# Nanobody side chains at the surface of an Acinetobacter protein

The target is a colicin D immunity protein domain-containing protein from Acinetobacter, possibly just one domain of it.

Target sequence: MPPMTENQVKFFLYDSIFTIAQKLELQTDDLQCTDKSLKLFVQKIVEKNTSVGHALENFIEKYLEWFKLLEKEPTYPITQTDLDIISARDAAQQALRSAYQTL

Starting nanobody, numbered sequentially along the chain: QVQLQESGGGLVQAGGSLRLSCAASGSIPRRGFMGWYRQAPGKQREFVAISNMNLSEGAGSVKGRFTISRDNAKNTVYLQMNSLEPEDTAVYYCNVLYEMRQYWGQGTQVTVSA

In silico complex, binder last:
């Protein structure tokens, strides 16, 4: 699967937070697809279930590192640091799914 | 597994209109996202429009020329594309996002001639 674009990550994050919050029986009526609302709900999820909450936080962090990589000028050859960012992005996404599946 | 089938692409002159359709193989709950992305040759895939029960959003680049809609009874999302320009030429991809899963169609080619 190709990496998600910024808009795809935003909608994926909203869907993930809604899905996880519902499973944890949190109230979701006020969840909105805005940075402020999503950040607030990540905090609520962490408080309710630290494992899946930290997986969410790590997913966000690793995708942000990936987007920062995309903004810089490419180097030749691709560095091991760049490869590690790509690997961590994919691992964080898989870890989030695995954490959700334990609920 | 959700399978997606796009239709409605083709060749059209600038200023023309097309309506894209994407049928899902199963029921997509109203809170699930259905949407459209596009990719022109040599460019990254870009967001076009998305909708669920709570949100409807379109990219600024389509300037209100494109309208997304859904028929939930048919498990189908539409993209009405008006006032087409050559810069809209791309493969258009349907996307479904629900319960932390993403599904993609194979795409439909839209070509807008000057």
């Amino acid at each position: 699967m190709p990496p998600m674009t910024e808009n795809q990550v935003k909608f994926f994050l909203y869907d993930s937070i809604f899905t996880i919050a519902q499973k944890l029986e949190l109230q979701t009526d006020d969840l909105q697809c805005t940075d402020k609302s999503l950040k607030l709900f990540v905090q609520k999820i962490v408080e309710k279930n630290t494992s899946v909450g930290h997986a969410l936080e790590n997913f966000i962090e690793k995708y942000l590192e990936w987007f920062k990589l995309l903004e810089k000028e490419p180097t030749y050859p691709i560095t091991q640091t760049d490869l590690d960012i790509i690997s961590a992005r994919d691992a964080a996404q898989q870890a989030l799914r695995s954490a959700y599946q334990t609920l | 597994q959700v399978q997606l089938q796009e239709s409605g692409g083709g060749l059209v002159q600038a200023g023309g209109s097309l309506r894209l359709s994407c049928a899902a193989s199963g029921s997509i709950p109203r809170r699930g996202f259905m949407g459209w992305y596009r990719q022109a040759p040599g460019k990254q895939r870009e967001f076009v429009a998305i909708s669920n029960m709570n949100l409807s959003e379109g990219a600024g680049s389509v300037k209100g020329r494109f309208t997304i809609s859904r028929d939930n009874a048919k498990n189908t999302v539409y993209l009405q594309m008006n006032s087409l320009e050559p810069e809209d030429t791309a493969v258009y991809y349907c996307n479904v996002l629900y319960e932390m899963r993403q599904y993609w169609g194979q795409g439909t080619q839209v070509t807008v001639s000057a």

All structures and effects on binding described here are computed predictions, not laboratory measurements.

## 1. F33->H, E57->L, L97->N

The binder's F33 (CDR1) rests on target F11 and Y14. Its E57 (CDR2) touches target F11 and forms a salt bridge with K10, while its L97 (CDR3) lies against target F11, F12 and D15.

Predicted binding is much weaker, and no reliable pose emerges. Putting polar groups against an aromatic patch while removing a charge pair plausibly costs too much. The starting design remains the incumbent, the best so far.

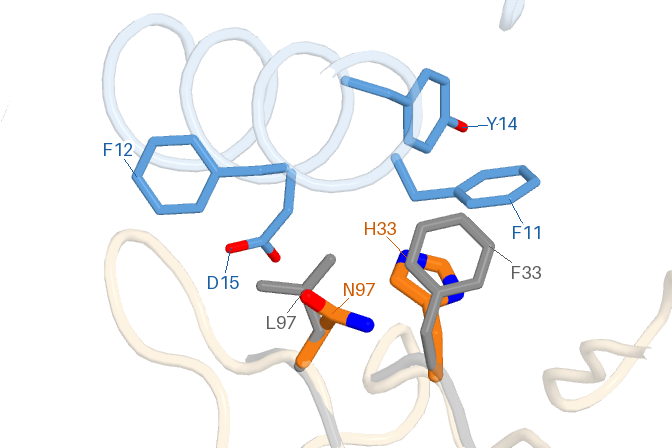
F33->H and L97->N by target F11, F12, Y14 and D15, with old side chains gray, new ones orange and target residues blue. Only one of the repeated predictions is pictured each time, with dashes for its possible hydrogen bonds; only those that persist from model to model count as bonds in the text.

## 2. F33->W, L55->P, E57->I

Binder F33 and E57 change again, along with L55 in CDR2, which touches target C33.

The mutant is predicted to bind far more weakly, with no trustworthy placement. Tryptophan may crowd target F11 and Y14, proline may distort the loop, and isoleucine cannot pair with target K10.

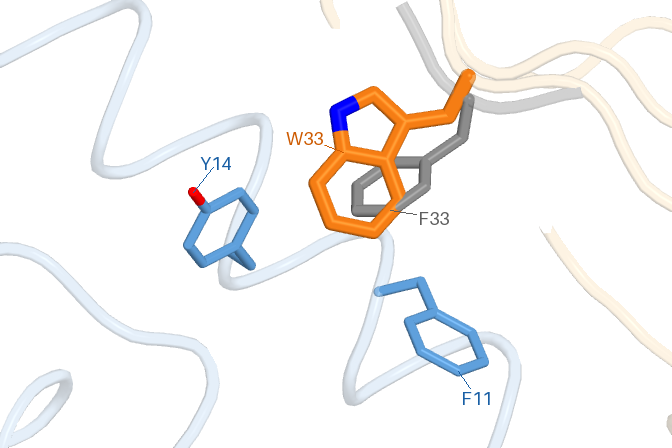
F33->W beside target F11 and Y14.

## 3. R31->L, Y98->V

The binder's R31 (CDR1) leans on target F18, and its Y98 (CDR3) only grazes target D15.

Predicted binding drops sharply, and the complex becomes uncertain. Such sparse contacts do not explain so large a loss.

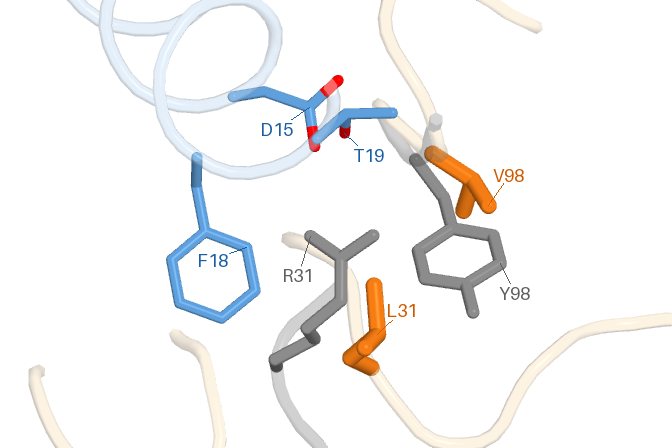
R31->L and Y98->V near target D15, F18 and T19.

## 4. L97->D, M100->N

Binder L97 covers target F11, F12 and D15. Binder M100, also in CDR3, nestles among target S16, I20, L96 and Y100, with backbone hydrogen bonds to target D15 and R97.

Much weaker binding is predicted, without a dependable pose. Two hydrophobic contacts probably go at once, and the new aspartate may repel target D15.

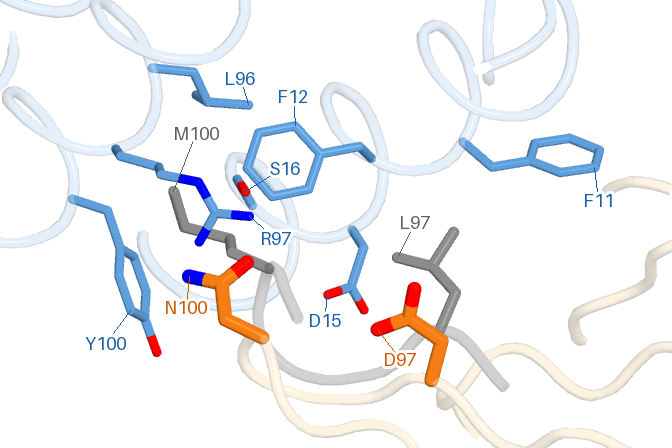
L97->D and M100->N with target F11, F12, D15, L96 and Y100.

## 5. R101->S, Q102->P

In CDR3, binder R101 sits against target R97, bringing two positive charges together. Binder Q102 brushes target M4, Q8 and F12.

Modelled binding is far weaker, and the nanobody finds no clear position. Any relief from repulsion may be outweighed by lost packing or by proline's constraint on the backbone.

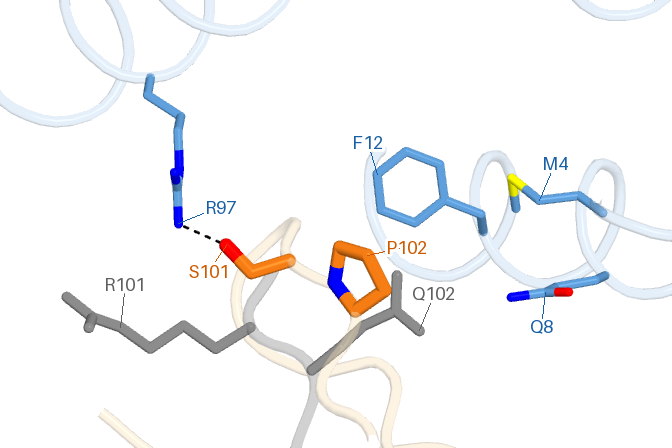
R101->S and Q102->P near target M4, Q8, F12 and R97.

## 6. F33->L, I50->V, R101->Y

Binder F33 contacts target F11 and Y14, binder I50 (CDR2) contacts target F11, and binder R101 faces the like-charged target R97.

Predicted binding is stronger, and this mutant becomes the incumbent.

The nanobody shifts. Its L33 now meets target Q8 and F11, its V50 meets Q8, and its Y101 packs against target R97 without a positive charge. Binder R31 gains target Y14 and D15. In the framework, Y37 moves from target Q8 to P2, and F47 leaves target N7 and F11. Smaller side chains may permit this seating while tyrosine eases repulsion, but the three effects cannot be separated.

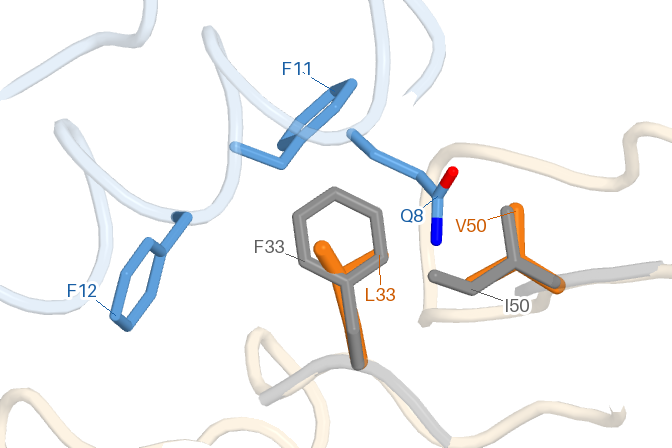
F33->L and I50->V against target Q8, F11 and F12.

## 7. E57->Y, Y101->F

In the incumbent, binder E57 touches and hydrogen-bonds to target T5, and binder Y101 rests on target R97.

This pair makes predicted binding much weaker and leaves the pose unresolved. A bulky ring may not reproduce glutamate's bond to T5, though the hydroxyl lost at 101 could also matter.

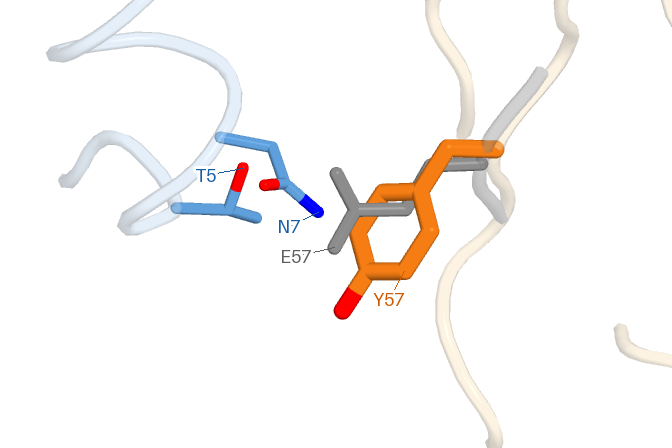
E57->Y near target T5 and N7.

## 8. R31->Y, M100->Q, Q102->F

Binder R31 now spans target Y14, D15 and F18, with a salt bridge to D15 and a hydrogen bond to T19. Binder M100 fits among target S16, I20, L96 and Y100, with a backbone hydrogen bond to Q93. Binder Q102 hydrogen-bonds to target Y63.

The prediction is for far weaker binding.

Binder Y31 keeps only target F18. Binder Q100 leaves the pocket to touch target F12 and hydrogen-bond to R97, while binder F102 lies on target M4, Q8 and F12. The pose moves, and some starting framework contacts return. The new ring's packing apparently cannot replace a salt bridge and a filled pocket.

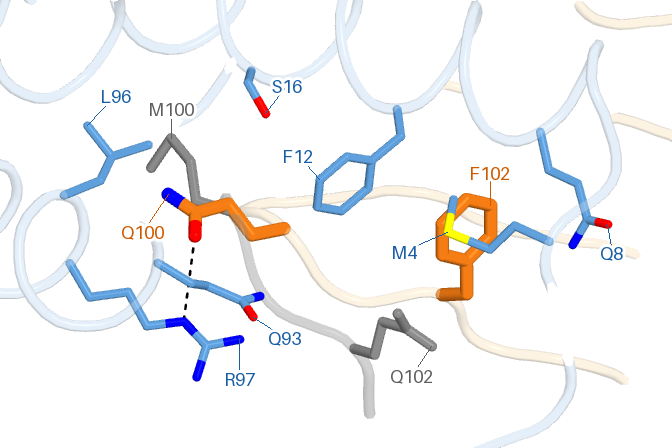
M100->Q and Q102->F among target M4, Q8, F12, L96 and R97.

## 9. E57->R, E99->W, Y101->T

The binder's E57 bonds to target T5, its E99 (CDR3) touches target Y100, and its Y101 lies along target R97.

Binding is predicted to be much weaker, with no convincing arrangement of the chains. Charge reversal at 57, bulk at 99 and shorter reach at 101 could each contribute.

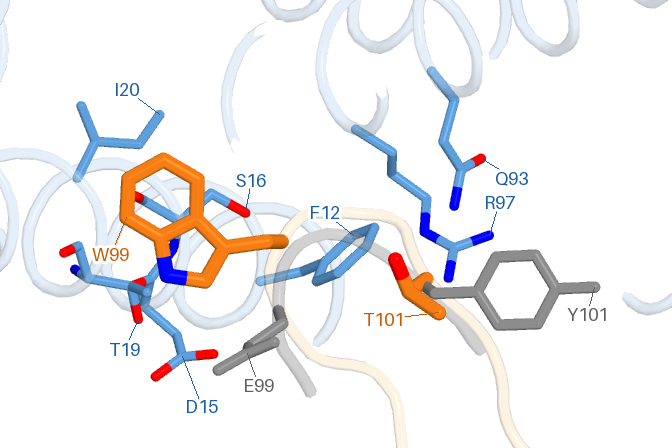
E99->W and Y101->T near target D15, T19, Q93 and R97.

## 10. R31->N, L55->F

Binder R31 holds target D15 and T19 and packs against Y14 and F18. Binder L55 sits on target N7 and F11.

Predicted binding weakens greatly.

Binder N31 touches only target F18, and binder F55 moves to target Y14 and C33. As the pose shifts, framework Y37 loses target P2 and its hydrogen bond to the P3 backbone. Short, neutral asparagine cannot form the salt bridge, a likely cost, and the larger ring may also displace CDR2.

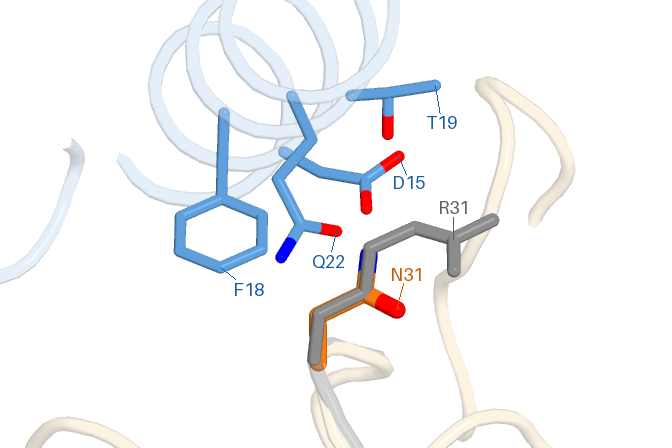
R31->N by target D15, F18, T19 and Q22.

## 11. Y101->Q, Q102->V

Binder Y101 packs against target R97, and binder Q102 hydrogen-bonds to target Y63.

Stronger binding is predicted, so this mutant takes over as incumbent.

Binder Q101 keeps the contact with target R97, while V102 trades the hydrogen bond for packing on target F12. Nearby, binder L97 gains target M4, and binder E99 gains target T19 and a backbone hydrogen bond to D15. The two smaller side chains may together let CDR3 settle more closely.

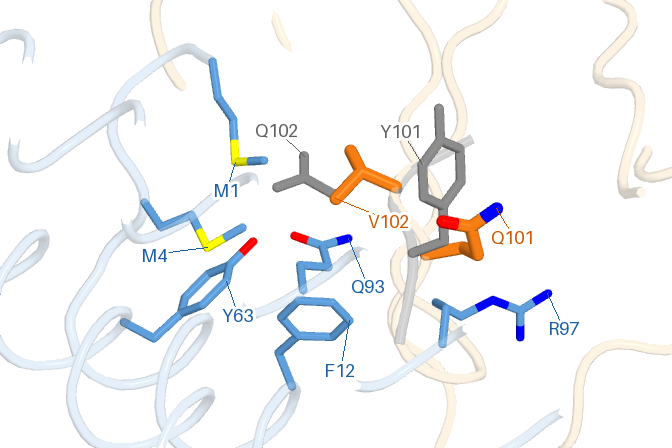
Y101->Q and Q102->V with target M4, F12, Y63 and R97.

## 12. R31->S, N52->T

Binder R31 engages target Y14, D15, F18 and T19, and binder N52 (CDR2) rests on target F11.

The mutant's predicted binding is far weaker and its placement unreliable. Serine has neither arginine's reach nor its charge, which seems the likelier cause, although threonine's branching may also disturb CDR2.

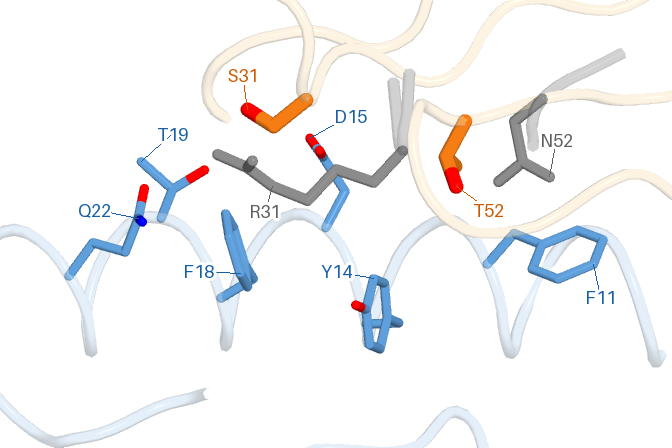
R31->S and N52->T near target F11, Y14, D15, F18 and T19.

## 13. R31->H, E99->D

Binder R31 supplies the salt bridge to target D15. Binder E99 touches target T19 and has backbone hydrogen bonds with target D15 and R97.

Computed binding comes out much weaker.

In a shifted pose, binder H31 retains just target F18 and binder D99 just the bond to D15. Binder L33 loses target Q8 and F12. Histidine, like tyrosine and asparagine before it, misses D15, suggesting that position 31 needs length and positive charge.

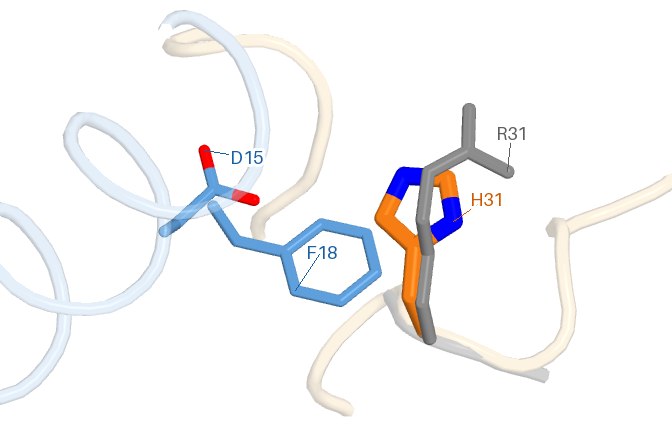
R31->H beside target D15 and F18.

## 14. E57->K, E99->D, Q101->R

The binder's E57 bonds to target T5, its E99 contacts target D15, T19 and R97, and its Q101 packs on R97.

A large loss of binding is predicted, and no pose is credible. Arginine may restore the repulsion with target R97, while lysine cannot accept a hydrogen bond as glutamate can.

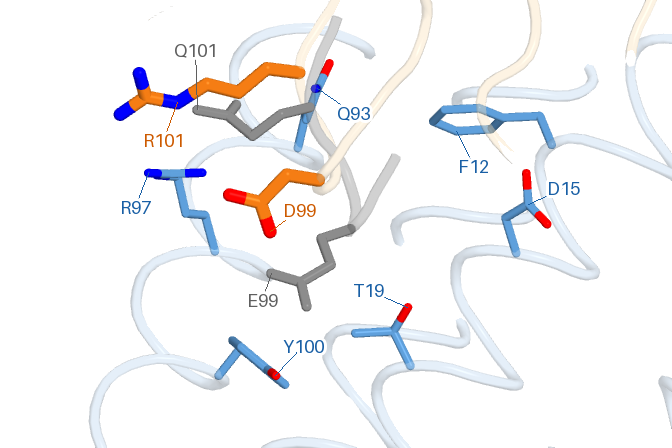
E99->D and Q101->R near target D15, T19, Q93 and R97.

## 15. L55->F, N95->W, Y98->F

Binder L55 covers target N7 and F11. In CDR3, N95 skims target Q8, and Y98 skims target F12 and D15.

These swaps leave predicted binding far weaker.

Binder F55 reaches target F11, Y14 and C33, binder W95 lands on F11, and binder F98 stays marginal. The pose shifts, and binder R31 loses its packing on target Y14 and D15. Extra bulk around F11 may pry the nanobody out of position.

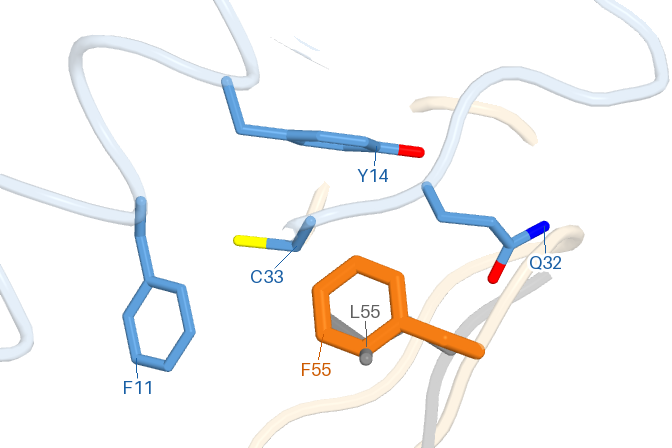
L55->F with target F11, Y14, Q32 and C33.

## 16. Y98->R, M100->G, V102->F

Binder Y98 has little contact, and binder V102 sits on target F12. Binder M100 is surrounded by target S16, T19, I20, L96, R97 and Y100.

Predicted binding is much weaker than the incumbent's.

Binder G100 makes only backbone hydrogen bonds, to target D15 and Y100. Binder R98 grazes D15, and binder F102 spreads over target M4, Q8 and F12. The pose changes, and binder R31 loses packing on target Y14 and D15. Emptying the methionine pocket is probably a major cost.

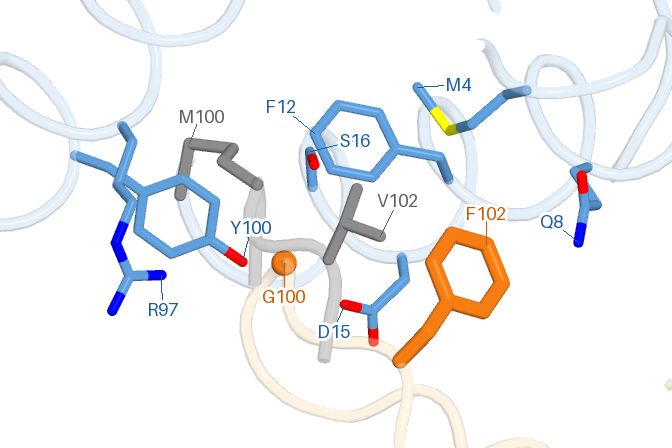
M100->G and V102->F among target M4, F12, D15, S16 and Y100.

## 17. L55->Q, E57->Q, E99->D

Binder L55 touches target N7 and F11, binder E57 bonds to target T5, and binder E99 contacts target D15, T19 and R97.

Far weaker binding is predicted, with the pose left undetermined. These modest swaps remove a hydrophobic contact, a charge and some reach, and any of those losses could be responsible.

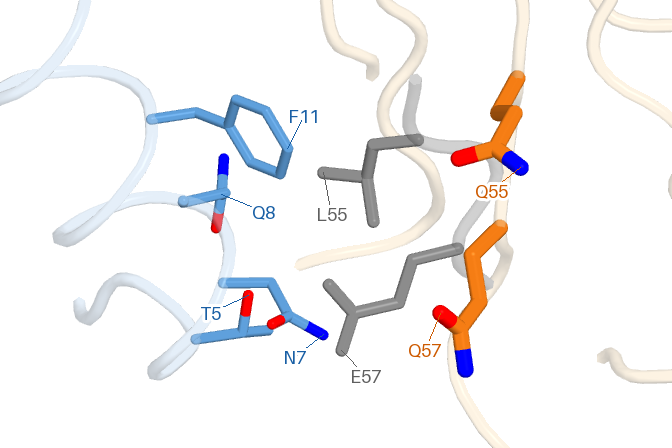
L55->Q and E57->Q near target T5, N7, Q8 and F11.

## What this target wants

The best design overall is mutant 11, which carries F33->L, I50->V, R101->Q and Q102->V. Its interface is modelled with confidence, and its predicted binding is stronger than the starting design's.

Final sequence: QVQLQESGGGLVQAGGSLRLSCAASGSIPRRGLMGWYRQAPGKQREFVAVSNMNLSEGAGSVKGRFTISRDNAKNTVYLQMNSLEPEDTAVYYCNVLYEMQVYWGQGTQVTVSA

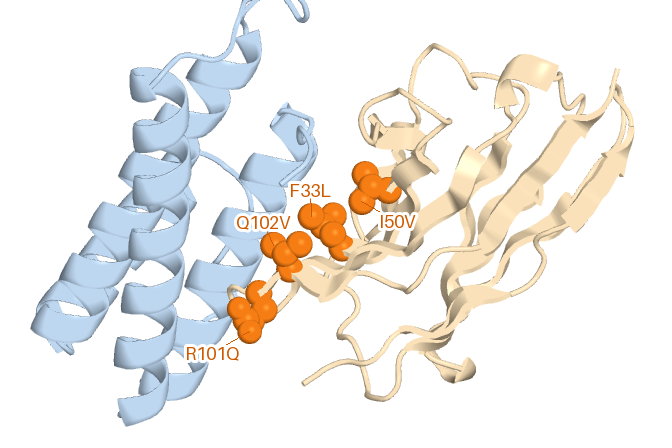
The final complex, with the target pale blue, the binder pale orange and the side chains that differ from the start as orange spheres.

Every mutant combines swaps, so preferences at single positions are inferences.

The predictions favor two anchors on the binder. One is a long, positive arginine at 31, pairing with target D15 and reaching Y14, F18 and T19. The other is a flexible, hydrophobic methionine at 100, filling the pocket around target I20, L96 and Y100.

Across target Q8, F11 and F12, they favor modest aliphatic side chains: binder L33, V50, L55, L97 and V102. Binder 101 appears to suit a neutral polar residue long enough to pack on target R97. Glutamate is favored at binder 57, by target T5, and at binder 99, by target D15, T19 and R97. Framework Y37, R45, F47 and W104 complete the interface along the target's N-terminal stretch.

The predictions disfavor shortening either anchor, putting polar residues at binder 97, and adding large rings around target F11 and F12. They also argue against positive charge facing target R97 and against replacing binder E57, since every mutant that changes it lacks a reliable pose.